The target is a bacterial DUF7710 domain-containing protein; the stretch shown may be one domain of it.

Target sequence: MAESTVWVFVAPGATFPSGVFNSLDQADQWVAELGLSGVLTEYPVGVGAYDWAVARGLFTPKPTKVIDAAFIGRFTSAAMPHFHYEDGVCTA
Starting binder, 89 residues: SREGFEAYKERAIPIIEELIEKMKEKGAEKYLQTIYAAEMLKNALERYNSETVTEKTLKRVRGYLRFIGKRLEEEGDEELKEIFERLIQ

In silico complex, binder last:
Amino acid sequence: MAESTVWVFVAPGATFPSGVFNSLDQADQWVAELGLSGVLTEYPVGVGAYDWAVARGLFTPKPTKVIDAAFIGRFTSAAMPHFHYEDGVCTA
Amino acid sequence: SREGFEAYKERAIPIIEELIEKMKEKGAEKYLQTIYAAEMLKNALERYNSETVTEKTLKRVRGYLRFIGKRLEEEGDEELKEIFERLIQ
């Protein structure tokens, strides 16, 4: 069974997200109406991004790579669905 | 243009639905972000009409089309590219 997901928005240079949405349509509309610039990324609910990526084969730790708490806590992957916006327009 | 919006919308929505369905048939995981973009495009077109559409909305629509077109070109499936060509004509 696929886990539920949310869409998380982070502006350029921001450390923290400024919006979390249950659906892409809601997130896209919010970003577009306000003319925001940033990245909108899909995250699984109830599973960390590292664990999600490993389970889906999107990340395979090499035997020589140290996987510690800092790495896991900072983990993100370009394989996570995401959209770039410039002034409310999806560009990538 | 705003005056052509309703005509485009009526023609485009069925084509977008065809594109989404075909992408799902060929591999929903493979085409996931492109399916998402096509859904965003469809929703944007459905939300507005010739009286409410703005230049801002038209820029959004063009953005989605650009994203979809680039992804389909990168993927290289000729059937999907043919459907997309009908969408942008």

All structures and binding effects described here are computed by a model; none has been measured in a laboratory.

The starting design is the first incumbent, the best design so far. What happens if it takes Leu32Ala + Arg60Met? Leu32, on the binder's second helix, only brushes the target's Pro81. Arg60, on the third helix, forms a salt bridge with the target's Asp28, hydrogen-bonds to Gln29 and lies against Ala32.

The pair is expected to hurt badly, and the incumbent stays. The model no longer places the binder with any confidence, so there are no new contacts to read. A likely reason is that methionine, having no charge, cannot replace the salt bridge to Asp28, though the loss at position 32 is not separated from it.

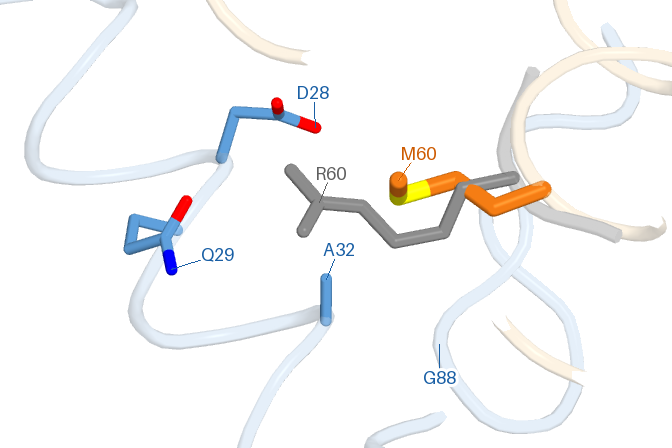
Close-up of Arg60Met laid onto the earlier design's pose, with the old side chain in gray, the new one in orange and the target's Asp28, Gln29, Ala32 and Gly88 in blue. The close-ups each come from a single predicted structure, whose polar contacts are dashed; the discussion ignores those that don't recur across predictions.

How does the incumbent respond to Tyr36Phe + Tyr64Val? Tyr36, on helix 2, sits among the target's Trp7, Leu24, Glu42, Pro81 and Phe83 and hydrogen-bonds to Glu42. Tyr64, on helix 3, hydrogen-bonds to Asp28 and also touches Cys90.

Computed binding goes down sharply, and the design is set aside. Again no trustworthy arrangement of the two proteins emerges. Both replacements lack a hydroxyl, so the hydrogen bonds to Glu42 and Asp28 can no longer form through these side chains; that probably contributes, but the two losses cannot be told apart.

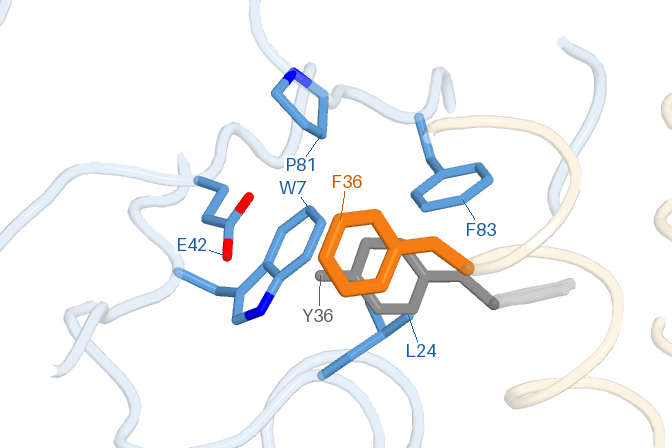
Close-up of Tyr36Phe near the target's Trp7, Leu24, Glu42, Pro81 and Phe83.

Suppose Tyr36Phe comes instead with Lys56Arg. Tyr36 has the same surroundings as before, while Lys56, at the start of helix 3, uses its side chain to hydrogen-bond to the backbone of the target's Glu33. Does this pairing fare differently?

It does not: it is predicted to bind far worse than the incumbent, which is kept. The model cannot settle on a binding position here either. Since Lys56Arg keeps the positive charge, the missing tyrosine hydroxyl is a reasonable suspect, but position 56 may matter too.

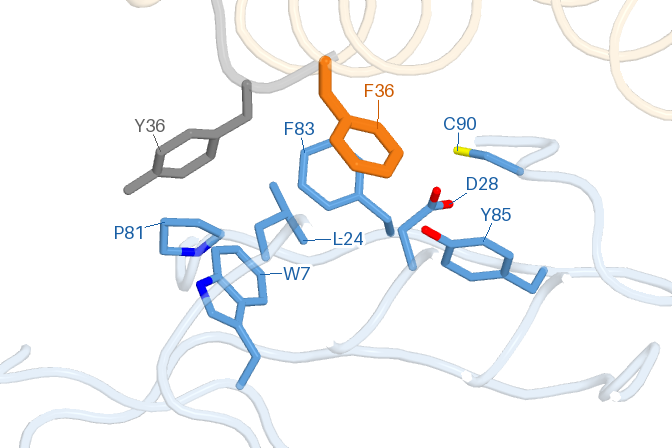
Close-up of Tyr36Phe with the target's Trp7, Leu24, Pro81, Phe83 and Tyr85 among the residues drawn.

What should one expect from Tyr36Met + Arg47Asn + Lys56Tyr + Phe67Gln? Tyr36 and Lys56 make the contacts already described. Arg47, near the end of helix 2, forms a salt bridge with the target's Asp25 and both touches and hydrogen-bonds to Gln29. Phe67, on helix 3, rests against Phe83 and Ala92.

The design is expected to bind much more weakly, so nothing carries forward. Its predicted placement is too uncertain to yield contacts. The four substitutions together remove two positive charges and two aromatic rings from the interface, which plausibly costs both polar and nonpolar contacts; no single one can be blamed.

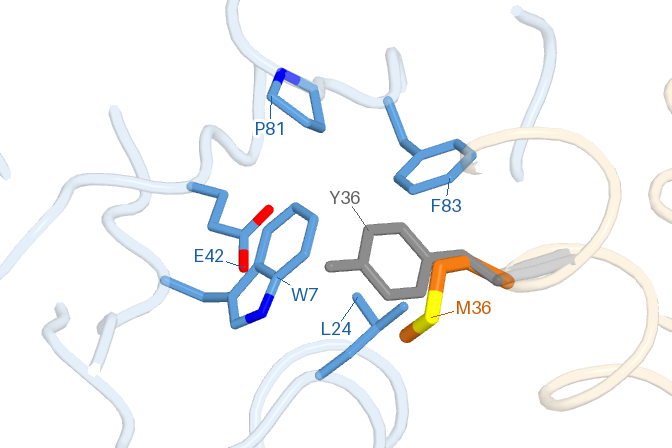
Close-up of Tyr36Met laid onto the earlier design's pose, beside the target's Trp7, Leu24, Glu42, Pro81 and Phe83.

Can the incumbent absorb Gln33His + Asn43Lys + Lys56Leu + Arg60Phe? On helix 2, Gln33 touches Pro81 and Phe83 and hydrogen-bonds to the backbone of the target's His82, and Asn43 touches and hydrogen-bonds to Asp25. On helix 3, Lys56 reaches the backbone of Glu33, and Arg60 holds Asp28, Gln29 and Ala32.

The prediction is a large loss, and the incumbent survives. The model offers no dependable pose. Leucine and phenylalanine bring no charge to a stretch of target that includes Asp28 and Glu33, which is a plausible part of the problem, although the other two substitutions may add to it.

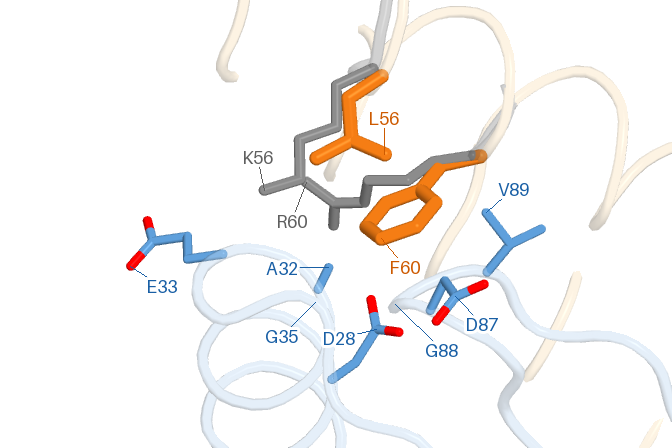
Close-up of Arg60Phe and Lys56Leu laid onto the earlier design's pose, near the target's Asp28, Ala32, Glu33, Gly88 and Val89.

What if only helix 2 changes, with Gln33Arg + Asn43Lys? The old Gln33 contacts Pro81, Phe83 and the backbone of His82; the old Asn43 contacts Asp25 and hydrogen-bonds to it.

This design is predicted to bind worse, though not drastically so, and it is dropped. Arg33 keeps the hydrogen bond to the backbone of His82, adds one to the backbone of Ala92 and stays on Phe83, but leaves Pro81. Lys43 still touches Asp25 without the hydrogen bond. Nearby, Met40 trades Phe83 for Asp25, and Tyr64 loses its close contact with Asp28. The extra polar contact probably does not repay the nonpolar contact lost around Pro81 and Phe83.

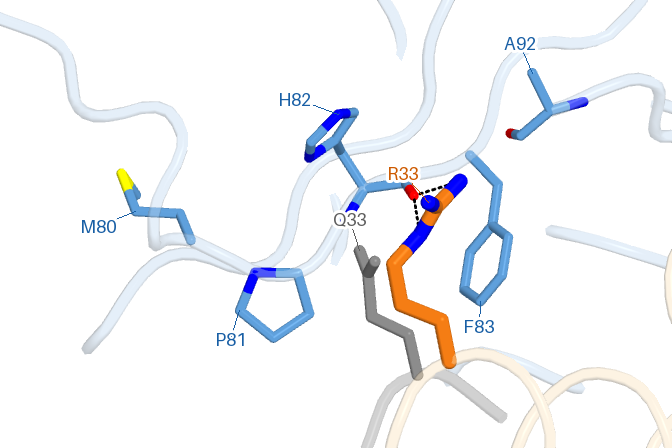
Close-up of Gln33Arg with the target's Met80, Pro81, His82, Phe83 and Ala92.

Next comes Arg2Val + Leu32Ile. Arg2 lies in the loop at the start of the chain and has no lasting contact with the target; Leu32 grazes Pro81. Is there anything here to gain or lose?

Computed binding goes up, and both substitutions are carried forward in a new incumbent. Val2 still touches nothing on the target, and Ile32 grazes Pro81 just as leucine did. The contacts do not explain the gain, nor do they show which substitution provides it.

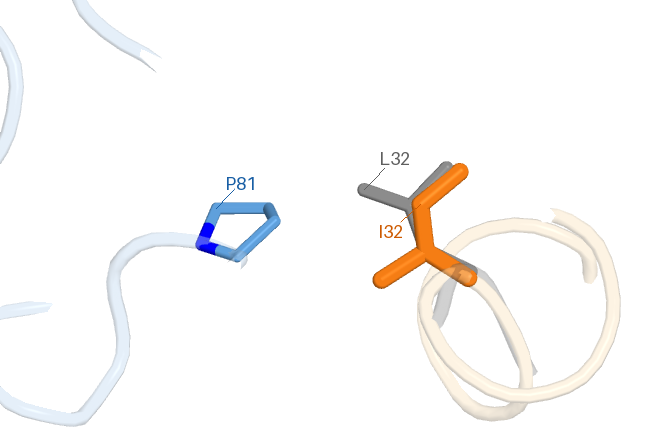
Close-up of Leu32Ile beside the target's Pro81.

The new incumbent now meets Arg47Met + Tyr48His + Arg60Asn + Tyr64Glu. Arg47 pairs with Asp25 and Gln29. Tyr48, in the loop after helix 2, hydrogen-bonds to the target's Glu33. Arg60 forms salt bridges with both Asp28 and Glu33 while holding Gln29 and Ala32, and Tyr64 sits on Asp28 and Cys90. Where does this lead?

To a much worse predicted binder, so the incumbent remains. No reliable pose is found. Two positive charges vanish and a negative one arrives beside Asp28, so weaker attraction to an acidic surface is the likely theme.

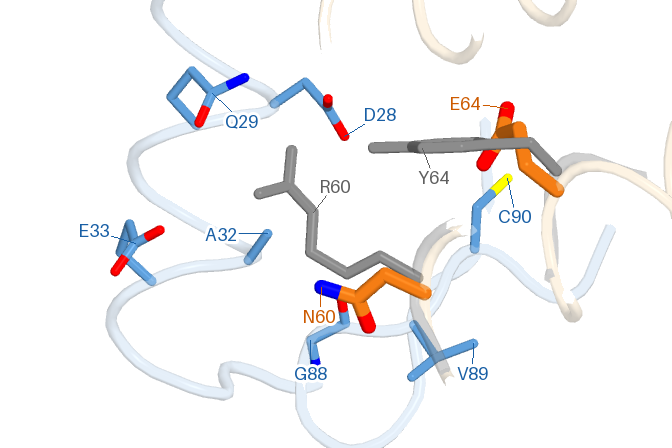
Close-up of Arg60Asn and Tyr64Glu laid onto the earlier design's pose, near the target's Asp28, Gln29, Ala32, Glu33 and Cys90.

Would Lys59Phe + Gly63Arg make more of the edge of helix 3? Lys59 lightly touches the target's Val89, and Gly63 lies lightly against Val89 and Cys90.

The pair is expected to hurt severely and is not kept. The model loses its confident placement of the binder. Arginine is far larger than glycine, so crowding against Val89 and Cys90 is a fair guess, but the phenylalanine at 59 could also be at fault.

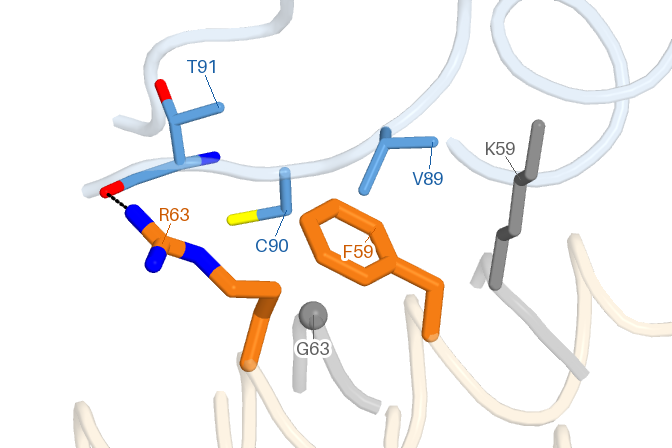
Close-up of Gly63Arg and Lys59Phe with the target's Val89, Cys90 and Thr91.

Consider Gln33Leu + Arg47Tyr + Lys59Gln + Arg60Asn. Gln33 holds Pro81, Phe83 and the backbone of His82; Arg47 holds Asp25 and Gln29; Lys59 grazes Val89; Arg60 bridges Asp28 and Glu33 and contacts Gln29 and Ala32. Does the interface tolerate all four?

The design is predicted to bind worse, and the incumbent stands. The binder now settles in a different position on the target. Leu33 meets Cys90; Tyr47 hydrogen-bonds to Glu3 and touches Ala55 and Arg56; Gln59 brushes Asn22 and Ser23; Asn60 hydrogen-bonds to Thr5, Trp7, Glu42 and the backbone of Leu24. Losing the positive charges that face Asp25, Asp28 and Glu33 may be what loosens the original arrangement.

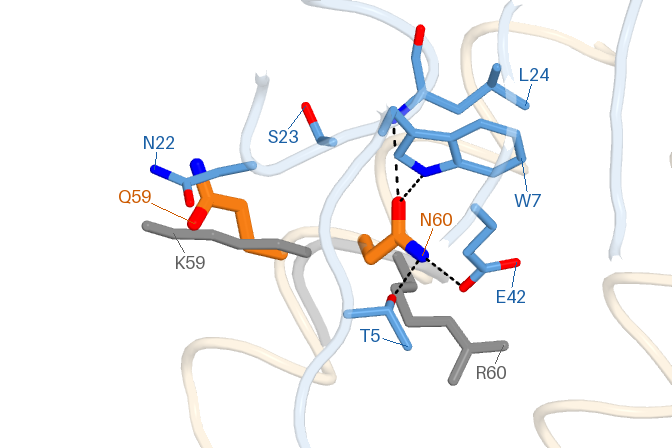
Close-up of Arg60Asn and Lys59Gln, with the old binder laid onto the new pose, near the target's Thr5, Trp7, Asn22, Ser23, Leu24 and Glu42.

What becomes of Arg47Ala + Tyr48His + Lys56Met + Arg60Lys? Arg47 and Arg60 make the charged contacts just described, Tyr48 hydrogen-bonds to Glu33, and Lys56 touches Glu33 and hydrogen-bonds to its backbone.

Computed binding falls steeply, and all four are discarded. The binder shifts to another position here too. Ala47 touches nothing, His48 meets the target's Ala2, Met56 lies against Ser4, and Lys60 forms a salt bridge with Glu42 instead of Asp28. Alanine and methionine carry no charge, which probably weakens the hold on the original site, though the four effects are mixed.

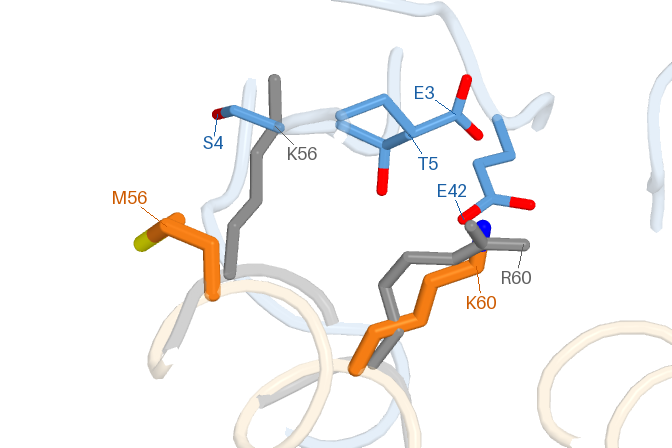
Close-up of Arg60Lys and Lys56Met, with the old binder laid onto the new pose, near the target's Glu3, Ser4, Thr5 and Glu42.

Now take Glu6Gln + Glu21Lys + Ala44Val + Tyr64Lys. Glu6 and Glu21, on helix 1, and Ala44, on helix 2, have no lasting contact with the target. Tyr64 hydrogen-bonds to Asp28 and touches Cys90. How does the balance fall?

The set is predicted to bind better, and all four substitutions join the incumbent. Lys64 gives up Cys90 but forms a salt bridge with Asp28, and Val44 now grazes that same aspartate. Ile32 presses more firmly on Pro81, and Lys56 adds a hydrogen bond to the backbone of Ala32, while Tyr48 loses its bond to Glu33. Positive charge facing Asp28 is an attractive explanation, but the substitutions are not tested apart.

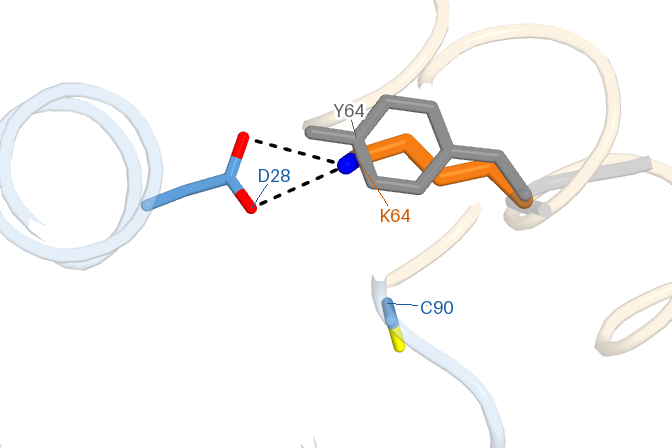
Close-up of Tyr64Lys with the target's Asp28 and Cys90.

With Lys64 in place, can the incumbent accept Val44Leu + Arg60Met? Val44 has only its light touch on Asp28. Arg60 forms a salt bridge with Asp28, hydrogen-bonds to Gln29 and rests on Ala32.

It is expected to bind far less well, so both are rejected. Met60 keeps only Ala32, and Leu44 no longer reaches the target. Asn43 gains a hydrogen bond to Asp25 as Tyr48 loses one to Gln29. Methionine's lack of charge fits the loss of the salt bridge, and that is the likeliest source of the drop.

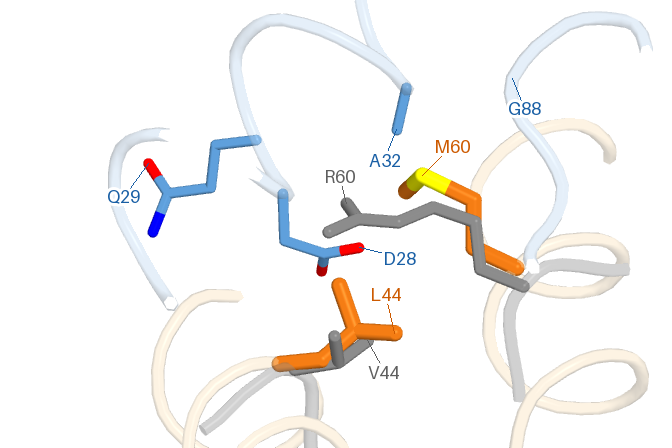
Close-up of Arg60Met and Val44Leu near the target's Asp28, Gln29, Ala32 and Gly88.

Is positive charge at position 60 sufficient? Arg47Ala + Arg60Lys bears on the question. In this incumbent Arg47 touches and hydrogen-bonds to Gln29, and Arg60 holds Asp28, Gln29 and Ala32.

The prediction is again a large drop, leaving the incumbent in place. Lys60 keeps its contact with Ala32 but not the salt bridge or the hydrogen bond, and Ala47 reaches nothing. Asn43 gains a bond to Asp25, and Tyr48 loses its bond to Gln29. Charge alone seems not to be enough at 60, where arginine's larger polar group may matter, but the loss of Arg47 clouds the comparison.

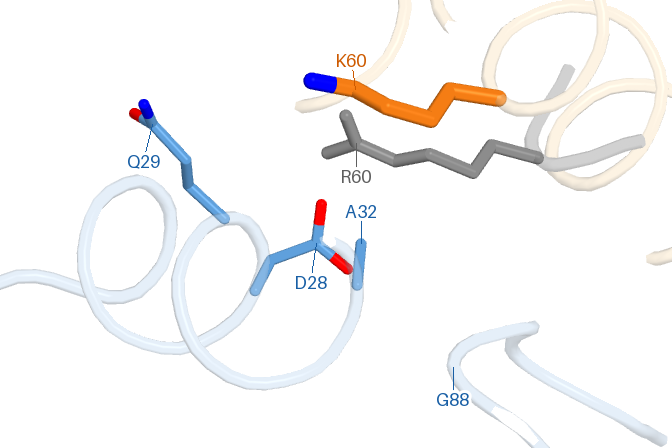
Close-up of Arg60Lys near the target's Asp28, Gln29, Ala32 and Gly88.

What does Ile32Leu + Val44Ala + Glu46Lys + Lys64Tyr do? Ile32 rests on Pro81, Val44 grazes Asp28, Glu46 on helix 2 touches nothing, and Lys64 forms a salt bridge with Asp28.

The design is predicted to bind worse, and the incumbent holds. Three of the substitutions restore starting residues, and the old contacts return with them: Leu32 merely grazes Pro81, Ala44 reaches nothing, and Tyr64 hydrogen-bonds to Asp28 and touches Cys90. Lys46 stays clear of the target, while Asn43 gains a hydrogen bond to Asp25. Neutral tyrosine cannot form the salt bridge, which may account for part of the loss.

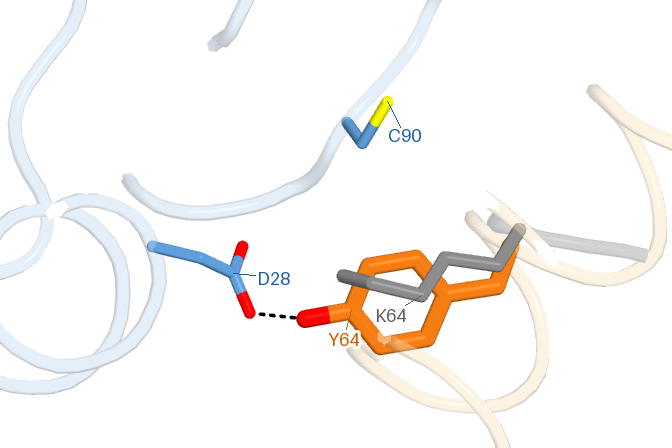
Close-up of Lys64Tyr with the target's Asp28 and Cys90.

And if the changes fall far from the target, as with Phe84Tyr + Glu85Lys? Both residues sit on helix 4, and neither contacts the target.

Computed binding is essentially unchanged, and the incumbent is retained. Tyr84 and Lys85 make no contact either, so there is little at the interface to shift the prediction.

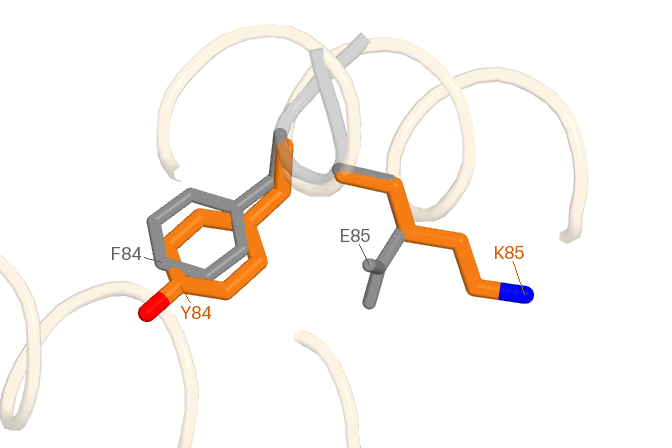
Close-up of Phe84Tyr and Glu85Lys, with no target residue near enough to be drawn.

Would larger aromatic residues strengthen the middle of helix 2? Met40Phe + Asn43Phe replaces a methionine lying against Leu24, Asp28 and Phe83, and an asparagine lying against Asp25.

The pair is expected to hurt greatly, and neither is kept. The model finds no position it can trust. Phenylalanine is bulkier than asparagine and offers Asp25 no polar partner, so a poor match there is plausible; the share owed to Met40Phe is unknown.

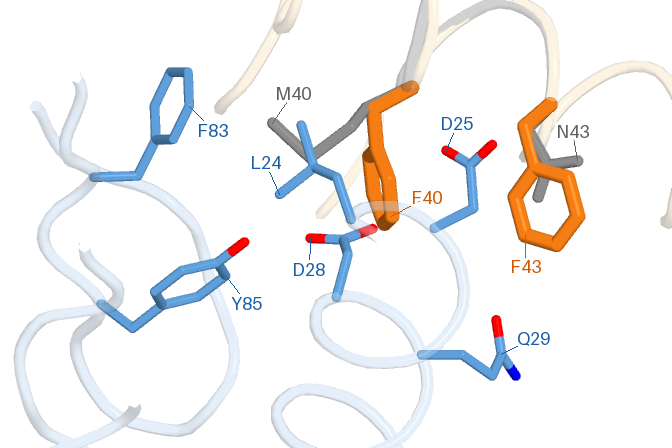
Close-up of Met40Phe and Asn43Phe laid onto the earlier design's pose, near the target's Leu24, Asp25, Asp28, Gln29 and Phe83.

Finally on this helix face, try Ala37Phe + Asn43Asp + Val44Ile + Arg60Tyr. Ala37 lightly touches Phe83, Asn43 touches Asp25, Val44 grazes Asp28, and Arg60 holds Asp28, Gln29 and Ala32. What is the verdict?

The model expects far weaker binding and gives no firm pose, so the incumbent is untouched. Asp43 would set a negative charge near Asp25 just as Arg60 gives up a positive one, and the resulting electrostatics probably work against the design. Ala37Phe and Val44Ile remain unresolved.

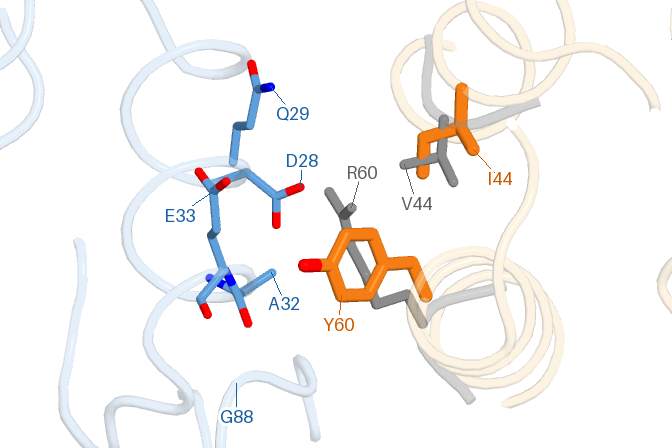
Close-up of Arg60Tyr and Val44Ile near the target's Asp28, Gln29, Ala32, Glu33 and Gly88.

If isoleucine at 32 suits Pro81, does a large aromatic suit it more? Ile32Trp + Glu39Arg puts that to the incumbent; Ile32 rests on Pro81, and Glu39, also on helix 2, lightly touches Asp25.

The answer is a steep predicted loss, and both are dropped. Trp32 does stay on Pro81, and Arg39 still only grazes Asp25. Asn43 gains a hydrogen bond to Asp25, and Phe67 reaches Cys90 and Thr91. However, Gln33 loses Pro81, and Tyr36 loses its close contacts with Pro81 and Glu42. Tryptophan's size probably disturbs these neighbours.

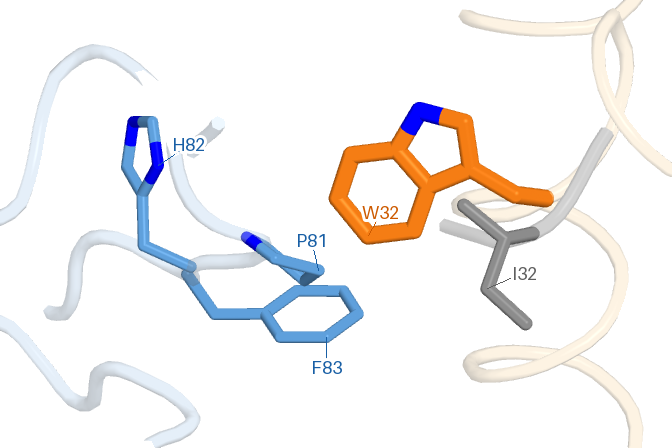
Close-up of Ile32Trp with the target's Pro81, His82 and Phe83.

The best design is therefore the incumbent carrying Arg2Val, Glu6Gln, Glu21Lys, Leu32Ile, Ala44Val and Tyr64Lys, and it is predicted to bind far better than the starting design.

Final binder: SVEGFQAYKERAIPIIEELIKKMKEKGAEKYIQTIYAAEMLKNVLERYNSETVTEKTLKRVRGKLRFIGKRLEEEGDEELKEIFERLIQ

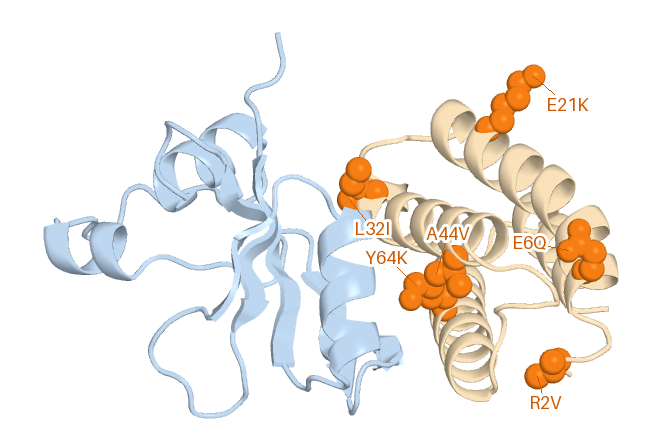
The whole final complex, with the target in pale blue, the binder in pale orange and the side chains that differ from the start shown as orange spheres.

What does this target want from a binder? The predictions favor two helices that combine a nonpolar patch with positive charge. On helix 2, Tyr36 offers an aromatic ring to Trp7, Leu24, Pro81 and Phe83 and a hydroxyl near Glu42; every design with phenylalanine or methionine there fares much worse. Gln33 and Met40 support the same patch, and Phe67 adds to it from helix 3. At 32, a modest branched side chain such as isoleucine looks preferable to alanine, leucine or tryptophan.

Facing Asp25, Asp28, Gln29 and Glu33, the predictions favor Arg47, Lys56, Arg60 and Lys64. Arg60 is the most often challenged: methionine, phenylalanine, asparagine, lysine and tyrosine all appear only in losing designs. Lysine at 64 appears better than tyrosine, while Asn43 seems a better neighbour for Asp25 than lysine, phenylalanine or aspartate.

What to avoid is removing positive charge from this acidic face, adding negative charge to it, or forcing bulk into close spots such as Gly63. All of this keeps some doubt, because every design changes at least two residues at once, and the gain from Arg2Val + Leu32Ile has no visible cause in the contacts.